Biochemist: The target is a bacterial DNA primase/polymerase bifunctional N-terminal domain-containing protein.

Target sequence: MDKKAWLDELYYKLGKQQYDFRVCGLKKQSDGEVISTRWRKYSEVCFPLEPWESKRIDWINNREVLPCEIVIDLEEKEGIGEIVERLRGWGVKFYIFETGSRGYHIHIFFKRTLNSHEKLKIIRTLGADEQKAHDGSLIALENTPHWKTGKIKEEIKWIYPINQ

Starting minibinder: MSKYQEAIDDFVMPVFIFVLQYYDDDEKSQKLLELADKVKKGGDDEKIVEELVSLFAEFNDVGKDEKKAIKNVLKTYEKAKKLKKQ

Predicted structure:
Amino acid sequence: MDKKAWLDELYYKLGKQQYDFRVCGLKKQSDGEVISTRWRKYSEVCFPLEPWESKRIDWINNREVLPCEIVIDLEEKEGIGEIVERLRGWGVKFYIFETGSRGYHIHIFFKRTLNSHEKLKIIRTLGADEQKAHDGSLIALENTPHWKTGKIKEEIKWIYPINQ
Amino acid sequence: MSKYQEAIDDFVMPVFIFVLQYYDDDEKSQKLLELADKVKKGGDDEKIVEELVSLFAEFNDVGKDEKKAIKNVLKTYEKAKKLKKQ
């Protein structure tokens, strides 16, 4: 799935057109300084695009976490299996990505906005580290080369035997 | 804490998460979240737990994958129910 299609899925399917989330571009300059473009709303830069305008979003490599979304940052594989088994056992839909930098992100989308208390309850129940959960902050855009490494943030399929 | 209370807590949080992921923000979903919170705080009030289970089981306007998830969560409740007889 390409960048535009994923941004549209975030807005239309996962966010149900309720969240005009912001995007930006991070870039490392020749002197090592990291700069960011101005944050722009999805509606301002992604929709509508004419076919000849497809390159106008090439600069986008980061996005806001949606208000209806929990993102858990995992640096090690050891804890991932337990979280995944809990989510699967409960029938919760989730995405898991290799970040393109170090570690993994688990993304969980909800049908409504979650307040901080609700997000913390869910993170704690999953056994995840609260301090590594992203709450409304900027994250690397999925299916996009990471701004530091150039490696694409890719969805992985976590195959884990349920009856071991 | 009893084994029953632990099993109820293990049931309640998946219900909470599932409602937030799959249901619109309406009166029925709000009632479910309220019941889940009461069960978590009070633990073992059978009437409140049965009300939660009954209302949760009534959600049938969902897709095939969601119906499977409901069945899986209800299995967790059935485990808790068996532990109460101990």

Structural biologist: Every structure and binding outcome here comes from prediction, and none from measurement.

Biochemist: The first candidate has I8L in helix 1 and D25E in the following loop. What happens?

Structural biologist: The pair is expected to enhance affinity, and becomes the reference. Binder position 8 has no steady target contact either way. Asp25 forms a salt bridge with the target's Arg112, whereas the longer Glu25 only rests against it. These contacts don't explain the gain.

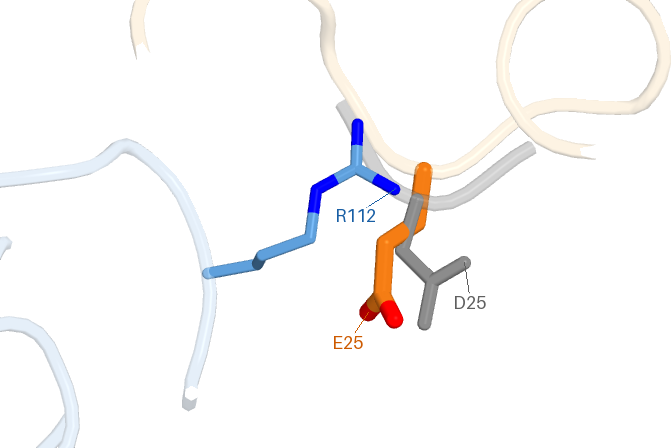
D25E beside target Arg112, with the old side chain gray, the new one orange and target residues blue. Here and below, any dashes link polar atoms that lie close in one sampled model; the text follows the consensus of the predictions, so the two can differ.

Biochemist: What about E25D with S29R, in helix 2?

Structural biologist: The modelled interaction gets much weaker. Binder Asp25 lets go of the target's Arg112, and Ser29, which hydrogen-bonds to that arginine, gives way to a positive side chain close beside it. Repulsion plausibly contributes, so we keep the reference.

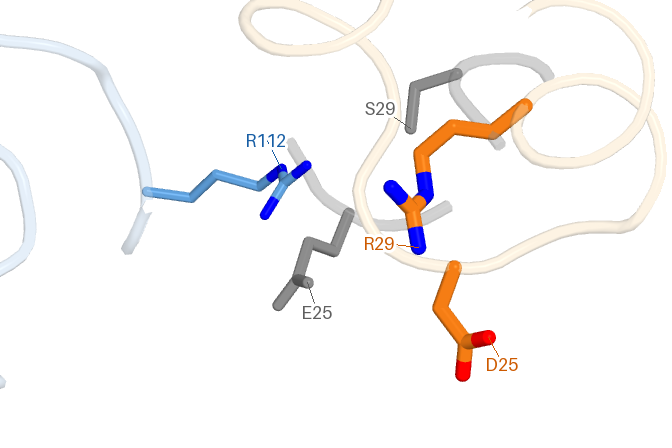
S29R and E25D near target Arg112.

Biochemist: And L20I with Q21E, late in helix 1?

Structural biologist: That is a far poorer predicted binder, and its pose shifts. Binder Ile20 loses leucine's contact with target Phe110 and its backbone hydrogen bond to Lys111. Glu21 lacks glutamine's hydrogen bonds to the target backbone at Lys93 and Phe109. An amide can both donate and accept, while a carboxylate only accepts, which may matter here.

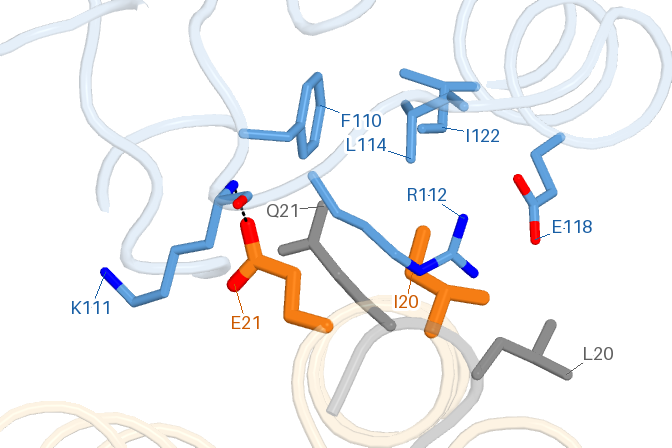
Q21E and L20I near target Phe110, Lys111 and Arg112, with the old binder laid onto the new pose.

Biochemist: How does F18L with L20D fare, both in helix 1?

Structural biologist: It is computed to be highly unfavorable, with no reliable placement on the target. Binder Phe18 only grazes target Trp90, but Leu20 nestles against Phe110, Arg112 and Leu114. I suspect the short, charged aspartate is a poor substitute on that largely hydrophobic patch.

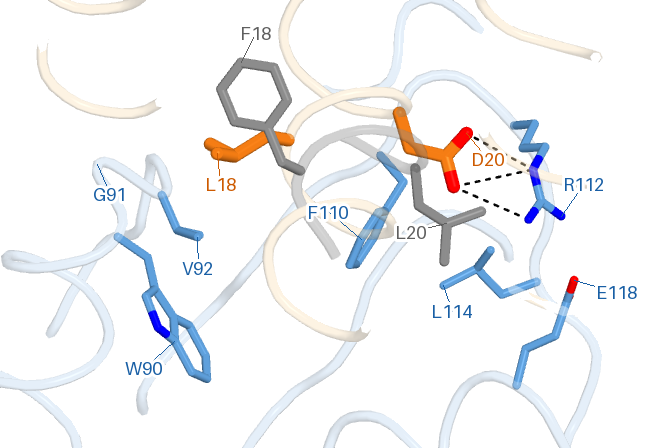
L20D and F18L with target Trp90, Phe110, Arg112 and Leu114.

Biochemist: Suppose we take L20N with Q21R?

Structural biologist: Those are expected to reduce affinity sharply, and again the complex is too uncertain to read new contacts. Asparagine offers little of binder Leu20's nonpolar surface, and arginine may be too large to bond to the target backbone as Gln21 does.

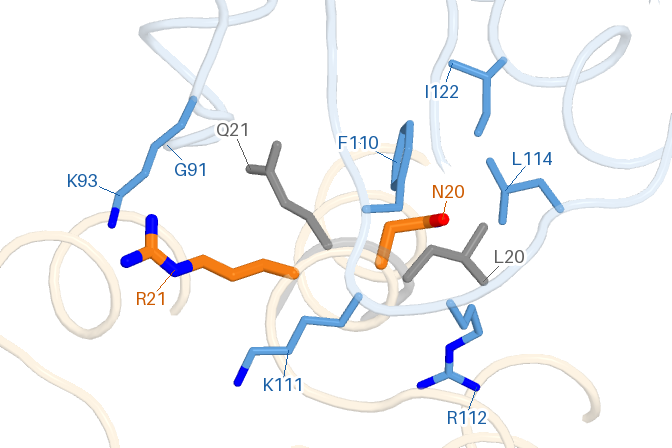
Q21R and L20N laid onto the earlier design's pose, near target Lys93, Phe110 and Leu114.

Biochemist: What comes of I17F in helix 1 and I70E in helix 4?

Structural biologist: The modelled interaction gets stronger, so both edits enter the reference. Binder Ile17 touches target Trp90, Val92 and Ile122; Phe17 keeps those and also reaches Ile108 and Phe110. The ring probably fills this hydrophobic pocket more fully. Binder Asp10 also gains bonds to target Arg86 and Trp90. Position 70 makes no lasting target contact, though I can't exclude an indirect effect.

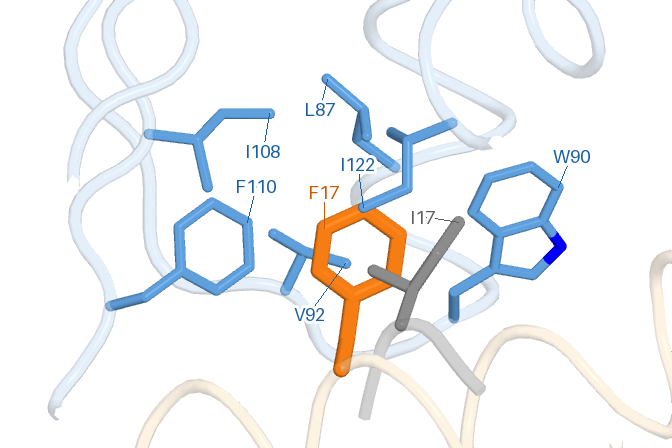
I17F among target Trp90, Val92, Ile108, Phe110 and Ile122.

Biochemist: And F17I together with S29E?

Structural biologist: This candidate is a much poorer predicted binder, without a dependable pose. It gives up the binder's Phe17 ring and Ser29's hydrogen bond to target Arg112. Earlier designs dock with Ile17, so Glu29 may share the blame, even though its charge complements arginine.

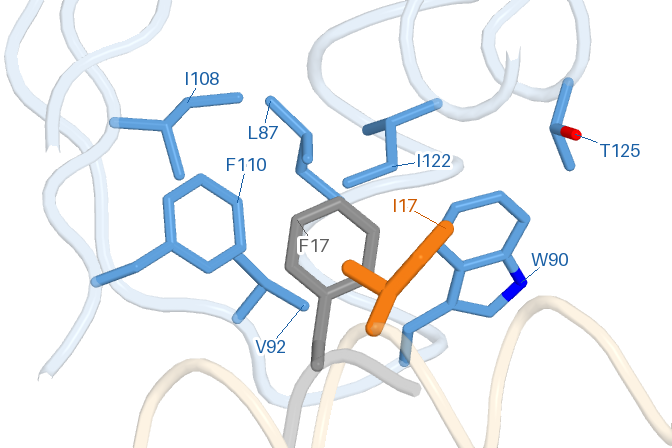
F17I with target Trp90, Val92, Phe110 and Ile122.

Biochemist: What does L20S with Q21K do?

Structural biologist: Predicted affinity falls steeply, and no convincing complex emerges. Serine is probably too small to cover target Phe110 and Leu114 as binder Leu20 does. Lysine replaces Gln21's backbone-binding amide with a positive charge, near the target's own Lys93 and Lys111.

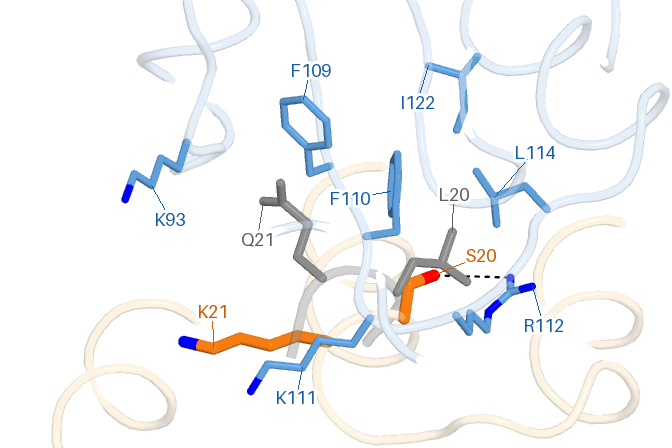
L20S and Q21K near target Lys93, Phe109, Phe110 and Leu114.

Biochemist: How about D10E and L20K, both in helix 1?

Structural biologist: They are computed to be unfavorable. Binder Glu10 preserves aspartate's bonds to target Arg86 and Trp90. Lys20 keeps leucine's contacts, presumably through its long hydrocarbon stem, and adds a salt bridge to target Glu118, but brings positive charge close to Arg112. Binder Asp37 also loses its salt bridge to target Lys121. The reference stands.

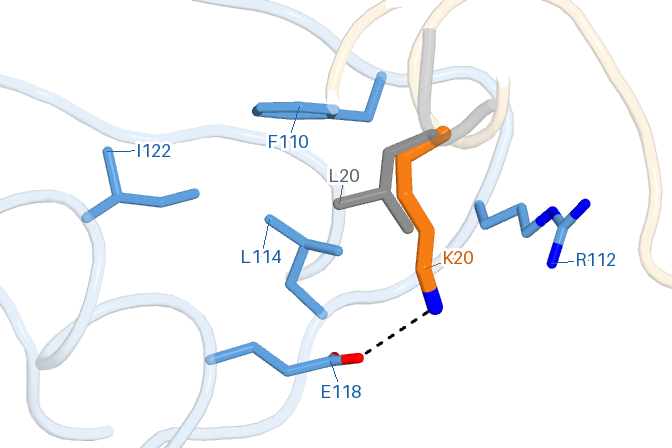
L20K among target Phe110, Arg112, Leu114 and Glu118.

Biochemist: What if we combine P14W in helix 1 with K40D in helix 2?

Structural biologist: The modelled interaction gets weaker. Binder Pro14 touches target Trp90, and Trp14 extends to Arg86 and Val92 too. Asp40 forms a salt bridge with target Lys121, but lacks Lys40's hydrogen bond to Thr125. Meanwhile, binder Asp10 loses its hydrogen bond to Trp90 and Met13 leaves that ring, so the added bulk may displace useful neighbors.

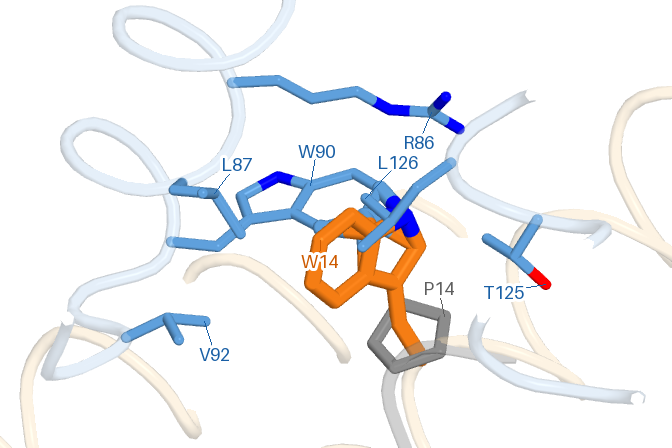
P14W near target Arg86, Trp90 and Val92, with the old binder laid onto the new pose.

Biochemist: And L20E with Y22M, at the end of helix 1?

Structural biologist: That combination is expected to reduce affinity. Binder Met22 retains tyrosine's backbone hydrogen bond to target Lys111. Glu20 still touches target Phe110 and gains a salt bridge with Arg112, but loses Leu114. With lysine also in a poorer candidate, I infer that this site prefers hydrophobic bulk to either charge.

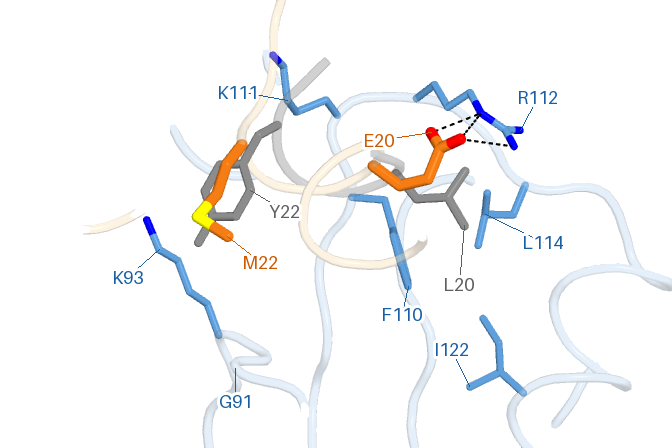
L20E and Y22M near target Phe110, Lys111, Arg112 and Leu114.

Biochemist: What happens with the loop edits Y23G and D24E?

Structural biologist: The result is a far poorer predicted binder, in a shifted pose. Binder Tyr23 and Asp24 both hydrogen-bond through their backbones to target Arg112, and those bonds disappear. Glu24 pairs with Arg112 in place of Lys111, which Gly23 merely brushes. Glycine's flexibility may loosen the loop.

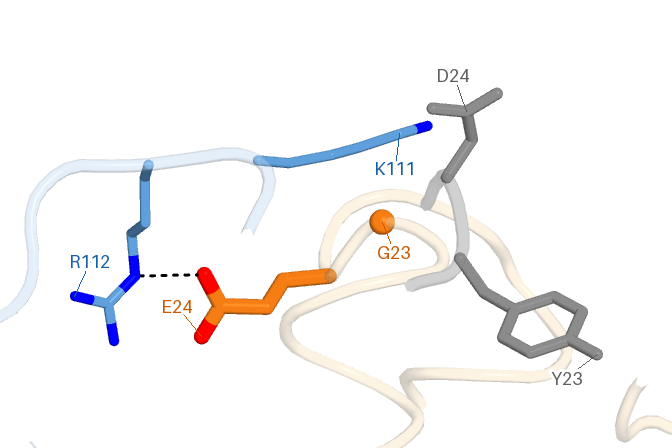
D24E and Y23G near target Lys111 and Arg112, with the old binder laid onto the new pose.

Biochemist: What about P14A in helix 1 with K68E in helix 4?

Structural biologist: Both are carried into the reference, as the pair is computed to be favorable. Binder Ala14 touches target Trp90 just as proline does, and alanine generally suits a helix better. Position 68 has no stable target contact, but nearby binder Asp65 gains a salt bridge to target Lys93, and Asn72 meets Gly91. Either edit could be responsible.

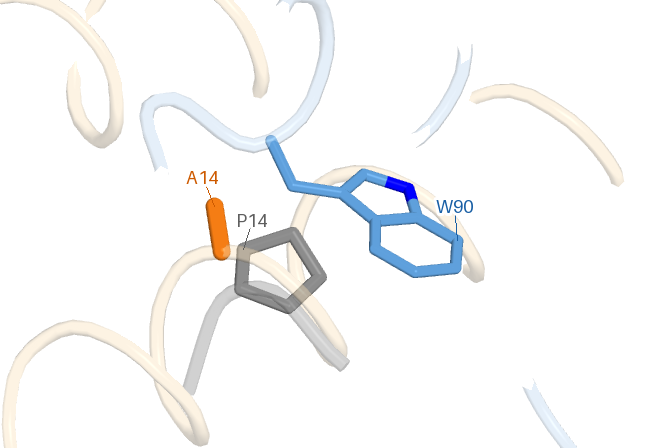
P14A beside target Trp90.

Biochemist: How do F17L and D24F compare with that reference?

Structural biologist: The modelled interaction gets much weaker. Binder Leu17 touches the same target residues as Phe17, though perhaps less snugly. Phe24 hardly reaches target Lys111, losing aspartate's salt bridge there and its backbone hydrogen bond to Arg112. A hydrophobic ring seems ill suited to that charged surface.

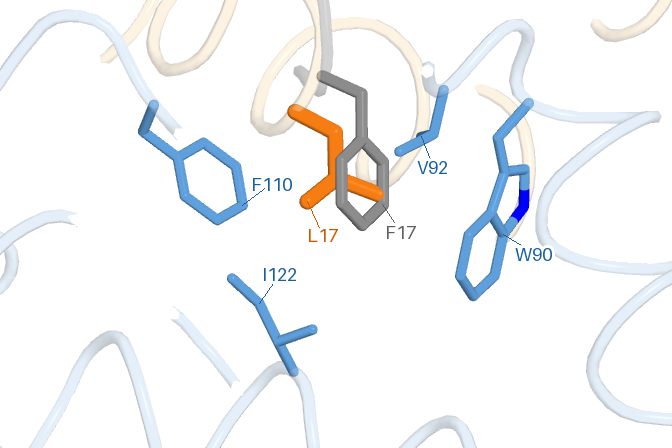
F17L among target Trp90, Val92, Phe110 and Ile122.

Biochemist: And Y22E with S29G?

Structural biologist: Expect these to reduce affinity. Binder Tyr22 only skims the target, while Glu22 gains a salt bridge with Lys93, but binder Asp65 loses its own to that lysine. Gly29 cannot make serine's hydrogen bond to target Arg112, and binder Leu20 and Tyr23 lose hold of that arginine too. Ser29 may help position it.

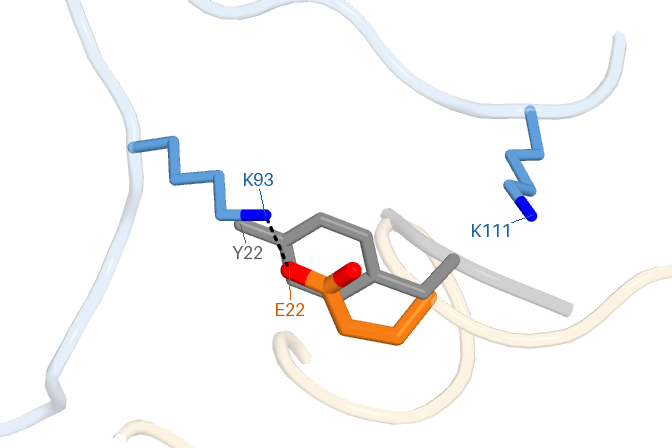
Y22E near target Lys93 and Lys111.

Biochemist: What about Y23F with D24E?

Structural biologist: Predicted affinity is essentially unchanged, so the reference stays. Both binder residues keep their backbone hydrogen bonds to target Arg112, although Glu24 drops the salt bridge to Lys111. That bridge and the tyrosine hydroxyl look dispensable. It also points to glycine as the likelier problem in the earlier Y23G and D24E pair.

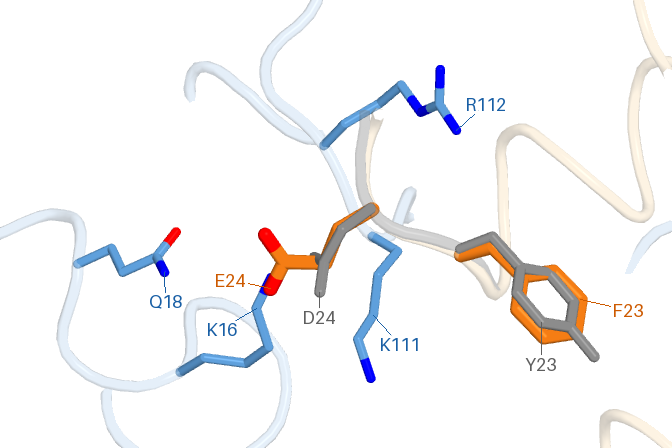
D24E and Y23F near target Lys111 and Arg112.

Biochemist: Which design comes out best overall?

Structural biologist: The one carrying I8L, P14A, I17F, D25E, K68E and I70E. It is a far better predicted binder than the start, with a confidently modelled interface.

Final sequence: MSKYQEALDDFVMAVFFFVLQYYDEDEKSQKLLELADKVKKGGDDEKIVEELVSLFAEFNDVGKDEKEAEKNVLKTYEKAKKLKKQ

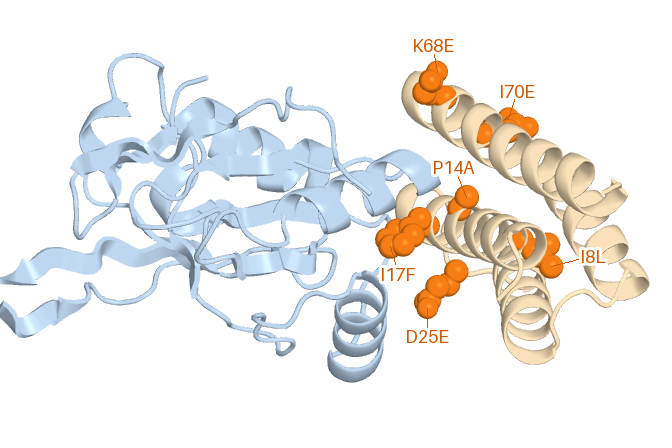
The final complex, with the target pale blue, the binder pale orange and side chains that differ from the start as orange spheres.

Biochemist: So what does this target want from a binder?

Structural biologist: Paired edits leave individual roles tentative, but the predictions favor a hydrophobic face on helix 1. Binder Phe17 sits among target Trp90, Val92, Phe110 and Ile122, Leu20 lies against Phe110 and Arg112, and Met13 and a small Ala14 meet Trp90. Beside them, the favored residue at 21 is glutamine, bonding to the target backbone at Lys93 and Phe109.

At the rim, they favor an aromatic residue at binder position 23 and an acidic one at 24, whose backbones hold target Arg112 along with Glu25 and Ser29. Binder Asp65 pairs with target Lys93. The predictions argue against polar or charged replacements for Leu20, charge at 21, smaller residues at 17, tryptophan at 14, glycine at 23, phenylalanine at 24 and replacing Ser29. They give no reason to trade hydrophobic packing or backbone hydrogen bonds for an extra salt bridge.